Designing a nanobody against an EssD-like protein

The target is the Type VII secretion system protein EssD-like domain-containing protein from Eubacteriales.

Target sequence: MNGGVFETYSSLDSLGRCGVAFANVCKETMPTEPRGEIGSVKPTGWHTVRYDDLIDGMYLYNRCHLIGYQLTGENANDRNLITGTRFLNMEGMLPFENMVADYVEETGNHVLYRVTPDFQGNELVARGVQMEGYSVEDNGAGICFNVYAYNIQPGIEIDYLTGDSRRVG

Starting nanobody, numbered sequentially along the chain: QLQLVESGGGLVQAGGSMRLSCAASGFTLSYRVGWHRQAPGKQRELVAKIRDGRIFYDDSVKGRFTISRDNTKNTVYLQMNSLKVEDTAVYYCAADVDGDPYLVSYWGQGTQVTVSS

In silico complex, binder last:
Amino acid sequence: MNGGVFETYSSLDSLGRCGVAFANVCKETMPTEPRGEIGSVKPTGWHTVRYDDLIDGMYLYNRCHLIGYQLTGENANDRNLITGTRFLNMEGMLPFENMVADYVEETGNHVLYRVTPDFQGNELVARGVQMEGYSVEDNGAGICFNVYAYNIQPGIEIDYLTGDSRRVG
Amino acid sequence: QLQLVESGGGLVQAGGSMRLSCAASGFTLSYRVGWHRQAPGKQRELVAKIRDGRIFYDDSVKGRFTISRDNTKNTVYLQMNSLKVEDTAVYYCAADVDGDPYLVSYWGQGTQVTVSS
């Protein structure tokens, strides 16, 4: 078994946008301390905007980790944070992050986990993210996925060029 | 102030039973709660957890330990039966903060369980 633990977060591009984040997730990468504040990081296209009657939690955008804090402990790293909707974060990404976390915790094994944000042209907000997971020691028997999660919020129209938004209707 | 406080540990003879409690203050226990333990000279290991109703037990405790929660008391429990000397450890509870989109886990300070032969 390759015991090489790694985490890589691509350099920001000329527009300040994230690239691929890729890690060999294992118990050694997972945090044992509470997460710190991340409010000082403003990813590209960031807006503080509320839709109180449409969004549980009220705010449209979250600072979405490409690789979740529970997996690698990288919190306020601007190479690992994008402007994502609450829907992307909680419904799109979190279930797969939980699947990886549970597998690693329960087995002690490694998961190759890669997240690629989908920025089109000069858009400051990603259209979605591709998430890939593969459990190493059991050759993918425990974790094997390649999925695309859309950066959308039901009832809200997003201008991906700028991050501006409006209620549909 | 967000905090988890374990209680219920102590000395017990092998074959005995003990119930650990973990009360959350400053936040509501959510979809993931669990118990870990650390024996002297060993790494901390997962004992049991609940995520969205799915319960996991480590093989070494399966059939002997039961994890449960009481949402009205904001508390998670670990019922430990048929205790063995090998169960001697500091037991820690861990929980995620409800509604936190970044899945911040909090840990208690631990409670000692000592099983004598």
């Amino acid at each position: 078994m390759n015991g090489g633990v790694f985490e890589t977060y691509s350099s920001l591009d000329s527009l300040g946008r994230c690239g691929v984040a890729f890690a060999n997730v294992c118990k050694e990468t997972m945090p044992t301390e509470p997460r710190g504040e991340i409010g000082s990081v403003k990813p590209t296209g960031w807006h503080t905007v509320r839709y109180d009657d449409l969004i549980d939690g009220m705010y449209l955008y979250n600072r979405c980790h490409l690789i979740g804090y529970q997996l690698t402990g990288e919190n306020a790293n601007d190479r690992n944070l994008i402007t994502g909707t609450r829907f992307l974060n909680m419904e799109g990404m979190l279930p797969f992050e939980n699947m990886v976390a549970d597998y690693v915790e329960e087995t002690g094994n490694h998961v190759l986990y890669r997240v690629t944000p989908d920025f089109q042209g000069n858009e400051l907000v990603a259209r979605g993210v591709q998430m890939e997971g593969y459990s190493v020691e059991d050759n993918g028997a425990g974790i094997c996925f390649n999925v695309y999660a859309y950066n959308i919020q039901p009832g809200i129209e997003i201008d991906y060029l700028t991050g501006d938004s409006r209620r549909v209707g | 102030q967000l905090q988890l406080v374990e209680s219920g540990g102590g000395l017990v003879q092998a074959g005995g039973s003990m119930r650990l409690s973990c009360a959350a203050s400053g936040f509501t226990l959510s979809y993931r709660v669990g118990w870990h333990r650390q024996a002297p000279g060993k790494q901390r290991e997962l004992v049991a957890k609940i995520r969205d109703g799915r319960i996991f037990y480590d093989d070494s405790v399966k059939g002997r330990f039961t994890i449960s929660r009481d949402n009205t008391k904001n508390t998670v429990y670990l019922q430990m039966n048929s205790l063995k000397v090998e169960d001697t450890a500091v037991y820690y509870c861990a929980a995620d903060v409800d509604g936190d989109p970044y899945l911040v886990s909090y840990w208690g300070q631990g409670t000692q369980v000592t099983v004598s032969s």

Every structure and binding effect described here is a computational prediction, not a measurement.

1. What does Y102D do in the binder's CDR3? The variant ranks about level with the start, which remains the running best. Aspartate gains a salt bridge with target R35 and a hydrogen bond to target H65, but gives up tyrosine's contacts with target I38 and R63. The gains and losses may cancel.

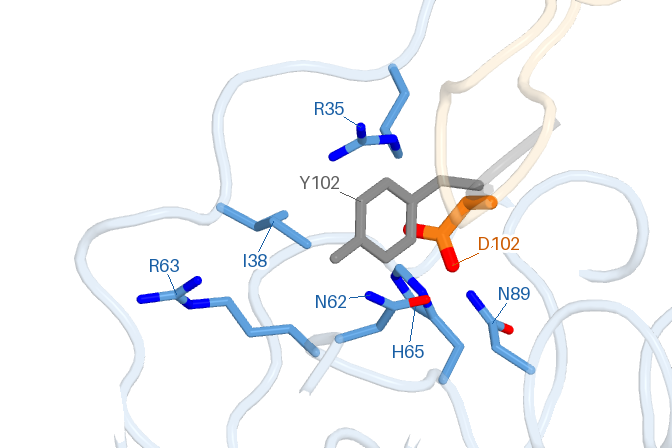
Y102D near target R35, R63 and H65, with the old side chain gray, the new one orange and target residues blue. In every panel, a dashed line is a polar contact in that particular model; some don't hold up in repeat predictions, and the text doesn't count them.

2. How does the binder respond to R32A/F56R? It scores far below the running best. Binder F56, in CDR2, had rested against target E106, while R32, in CDR1, only grazed target E105. The variant has no reliable modelled pose, and the effects of the two replacements cannot be separated.

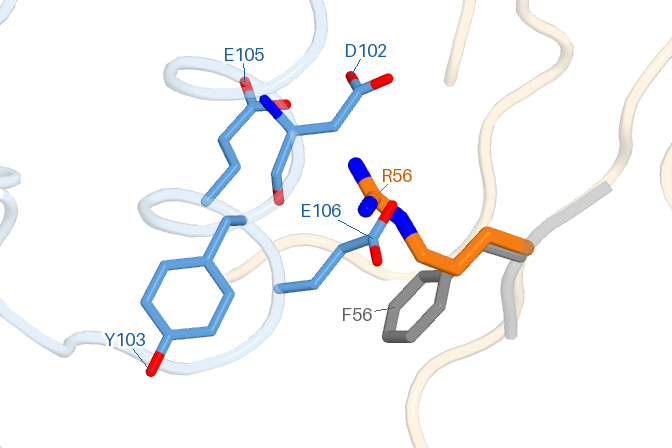
F56R overlaid on the earlier pose, near target D102, Y103, E105 and E106.

3. What about R51Y in CDR2? This replacement is predicted to weaken binding greatly. Arginine had made a hydrogen bond to target N98 and a salt bridge with target D102. With tyrosine, the binder cannot be placed with confidence, perhaps because a bulky, neutral ring suits this acidic spot poorly.

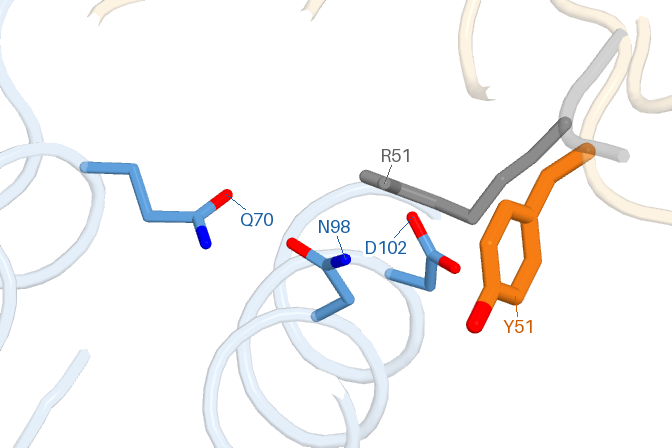
R51Y beside target Q70, N98 and D102.

4. Does P101A in CDR3 make a difference? It ranks far better and becomes the running best. Alanine keeps the backbone hydrogen bond to target N89 and adds packing against target N62. Binder D98 gains a salt bridge with target R86, although binder Y102 and L103 lose contact with target I38 and Q70, respectively. Removing proline's backbone constraint may let the loop settle differently.

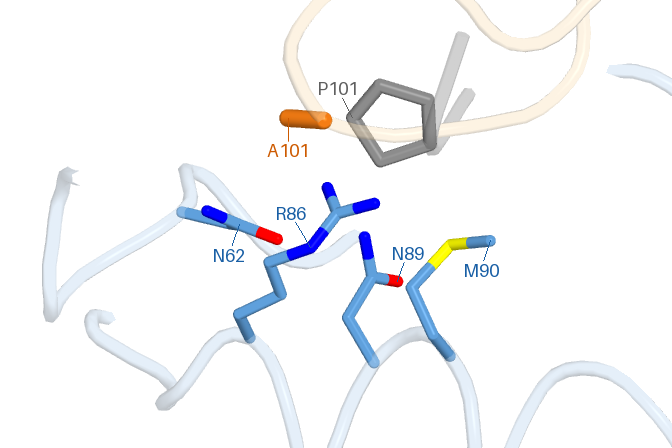
P101A among target N62, R86, N89 and M90.

5. With A101 carried forward, how does R54H fare? The variant scores below the running best. In CDR2, arginine had formed a salt bridge with target E106, which histidine hardly reaches. Histidine is shorter and mostly neutral, though the lost bridge need not be what causes the drop.

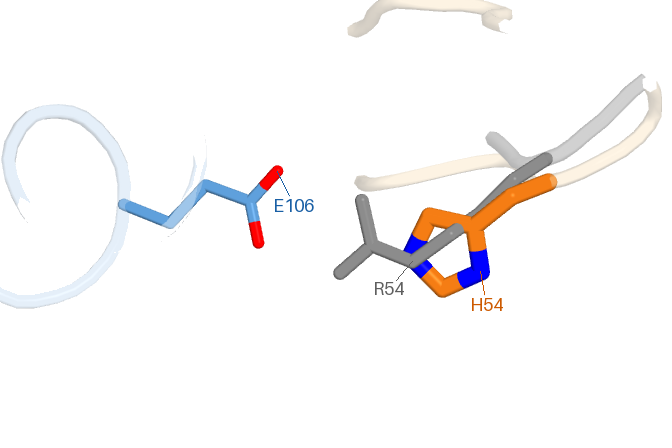
R54H next to target E106.

6. What follows from K49N, also in CDR2? Predicted binding weakens sharply. Lysine had formed salt bridges with target D102, E105 and E106, an acidic cluster on a helix. The asparagine variant yields no trustworthy pose, suggesting that a short, neutral amide cannot stand in for lysine's reach and charge.

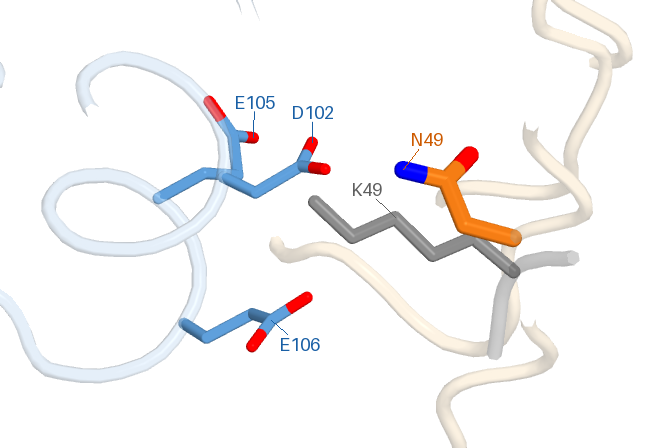
K49N with target D102, E105 and E106.

7. Where does the CDR3 pair D100N/L103I rank? It roughly ties with the running best and is not kept. Binder D100 had no stable contact, and asparagine only brushes target M58 and Y59. Isoleucine preserves leucine's packing against target L94 and adds target M90, so either hydrophobic side chain seems to fit.

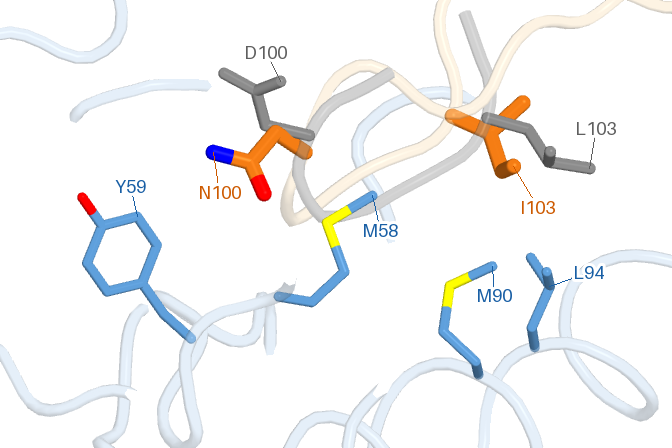
D100N/L103I near target M58, Y59, M90 and L94.

8. What happens when R51H/A101D alters CDR2 and CDR3 together? The variant ranks far worse, and its pose is uncertain. It removes the arginine that paired with target D102 and puts a charge where alanine lay against target N62. Either replacement, or both, could be responsible.

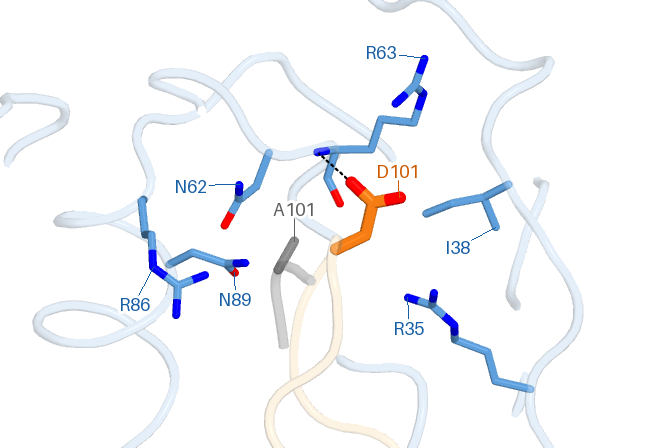
A101D with nearby target residues, including N62, R86 and N89.

9. How does R54N/D100Q compare? Predicted binding is essentially unchanged, and the running best stays. Binder N54 loses the salt bridge with target E106, while Q100 just skims target N62. The bridge therefore looks dispensable, unless glutamine compensates. The contacts do not explain why this pair is tolerated when R54H is not.

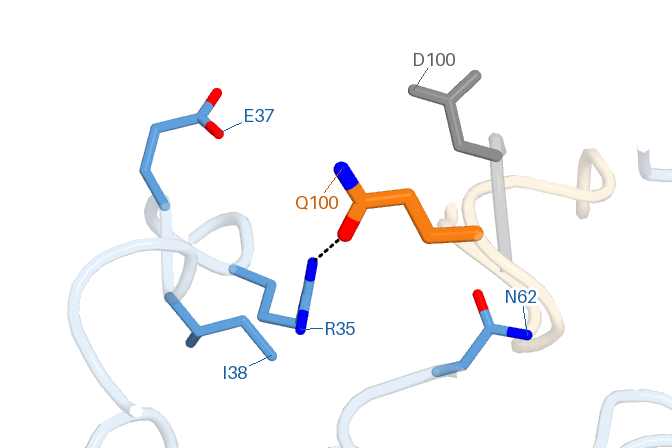
D100Q near target R35, E37, I38 and N62.

10. What is the effect of R32K/F56L? It scores far below the running best. Lysine retains the positive charge and leucine the hydrophobic character, yet no dependable pose emerges. Phenylalanine's flat ring against target E106 may be hard to replace, although this pair does not isolate it.

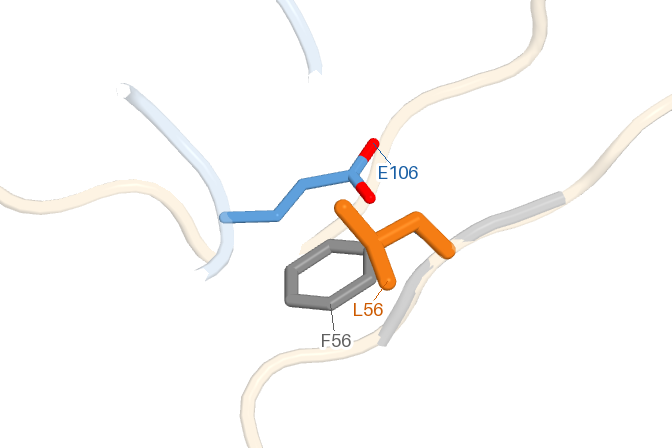
F56L overlaid on the earlier pose, beside target E106.

11. And R32Y/A101V? This pair is predicted to weaken binding substantially. Tyrosine, like arginine, scarcely meets target E105. Valine trades alanine's packing with target N62 and backbone hydrogen bond to target N89 for glancing contacts. The pose shifts, and binder H36 loses a hydrogen bond to target E105. Branched valine may crowd the loop, but tyrosine could also contribute.

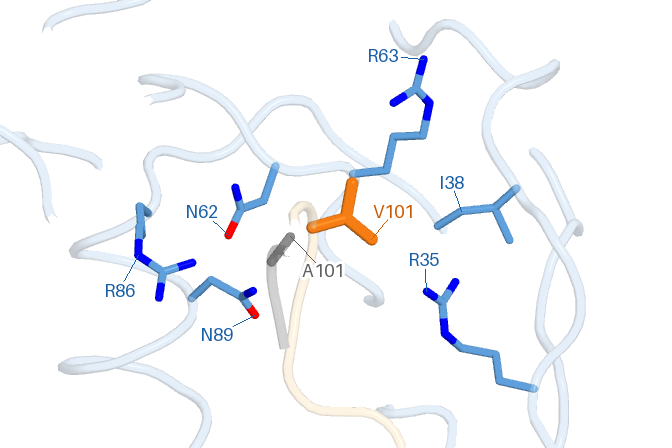
A101V amid target R35, I38, N62, R63, R86 and N89.

12. What does F56K do on its own? It ranks far worse than the running best. Lysine could in principle pair with target E106, where phenylalanine had packed, but the binder finds no convincing pose. Together with the other variants at this position, that suggests the aromatic ring matters more than a complementary charge.

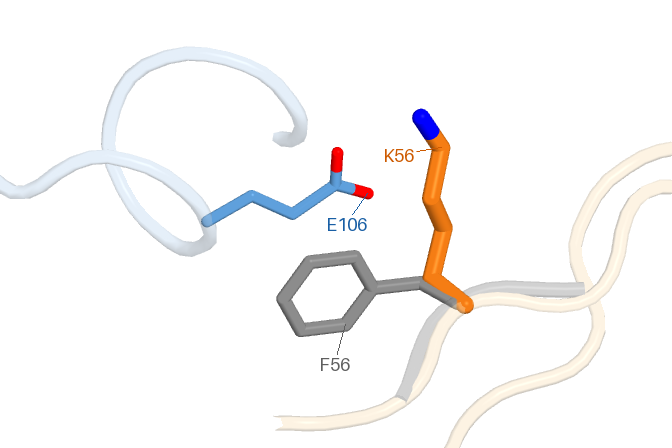
F56K overlaid on the earlier pose, next to target E106.

13. How does R51S turn out? The variant scores below the running best. Serine hydrogen-bonds to target D102 but loses arginine's salt bridge and packing. Binder R32 now forms a salt bridge with target D102, lies against target N98 and hydrogen-bonds to target Q70. A small residue may leave room for this partial rescue, which could explain why serine costs less than tyrosine.

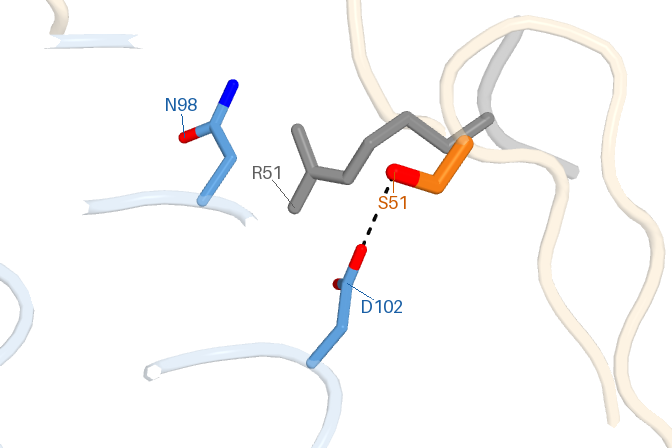
R51S beside target N98 and D102.

14. What comes of G99E/Y102D in CDR3? The pair is predicted to strengthen binding and becomes the running best. Aspartate swaps tyrosine's hydrogen bond to target R35 for a salt bridge, and glutamate lightly touches the same arginine, where glycine had no stable contact. Binder D98 and A101 gain packing against target M90, and A101 also against target R86. Extra negative charge plausibly suits this basic patch. Still, Y102D alone made little difference in the starting design, and neither replacement is isolated here.

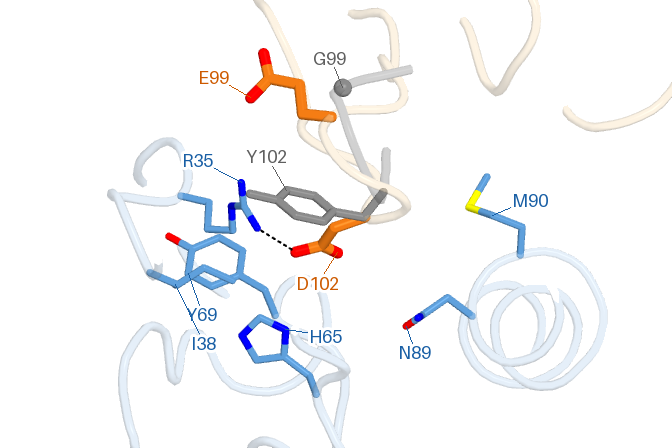
G99E/Y102D with target residues including R35, H65 and M90.

15. With E99 and D102 now in the binder, what does A101L do? It ranks worse and is dropped. Leucine contacts target N62, R86, N89 and M90 just as alanine does, but binder D98 loses its salt bridge with target R86 and its packing against M90. New salt bridges from binder R32 to target E105 and binder D100 to target R35 do not make up the difference, nor does a hydrogen bond from binder D102 to target H65. The larger side chain may displace part of the loop.

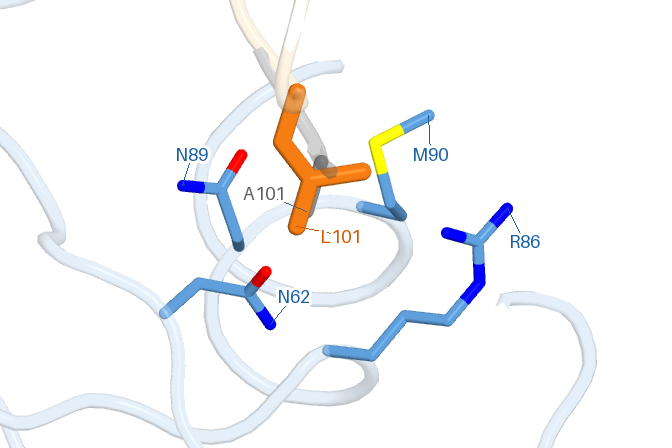
A101L among target N62, R86, N89 and M90.

The best design overall carries G99E/P101A/Y102D. It ranks far better than the start, and its interface is predicted with confidence.

Final sequence: QLQLVESGGGLVQAGGSMRLSCAASGFTLSYRVGWHRQAPGKQRELVAKIRDGRIFYDDSVKGRFTISRDNTKNTVYLQMNSLKVEDTAVYYCAADVDEDADLVSYWGQGTQVTVSS

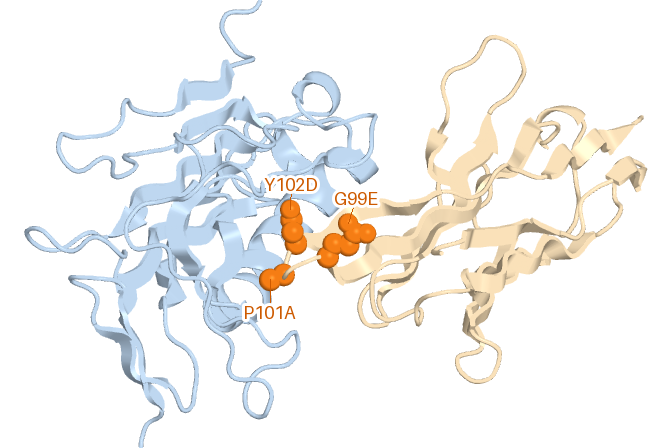
The final complex, with the target pale blue, the binder pale orange and side chains that differ from the start as orange spheres.

Against this target, the predictions favor a positively charged CDR2 facing the acidic helix that bears target D102, E105 and E106. Binder K49 and R51 supply long, basic side chains, while F56 lays an aromatic ring against target E106. Binder R54 adds a salt bridge but appears less essential.

In CDR3, they favor a small alanine at binder position 101, tucked against target N62, R86, N89 and M90. Acidic residues surround it: binder D98 pairs with target R86, and binder D102, favored in combination with E99, pairs with target R35. Leucine or isoleucine at binder position 103 covers target L94, and position 100 seems tolerant of polar replacements.

The predictions argue against removing the binder's charge at 49 or 51, replacing the ring at 56, putting histidine at 54, or using proline or a bulkier residue in place of alanine at 101. Binder R32 is safest left alone, although its replacements appear only alongside others.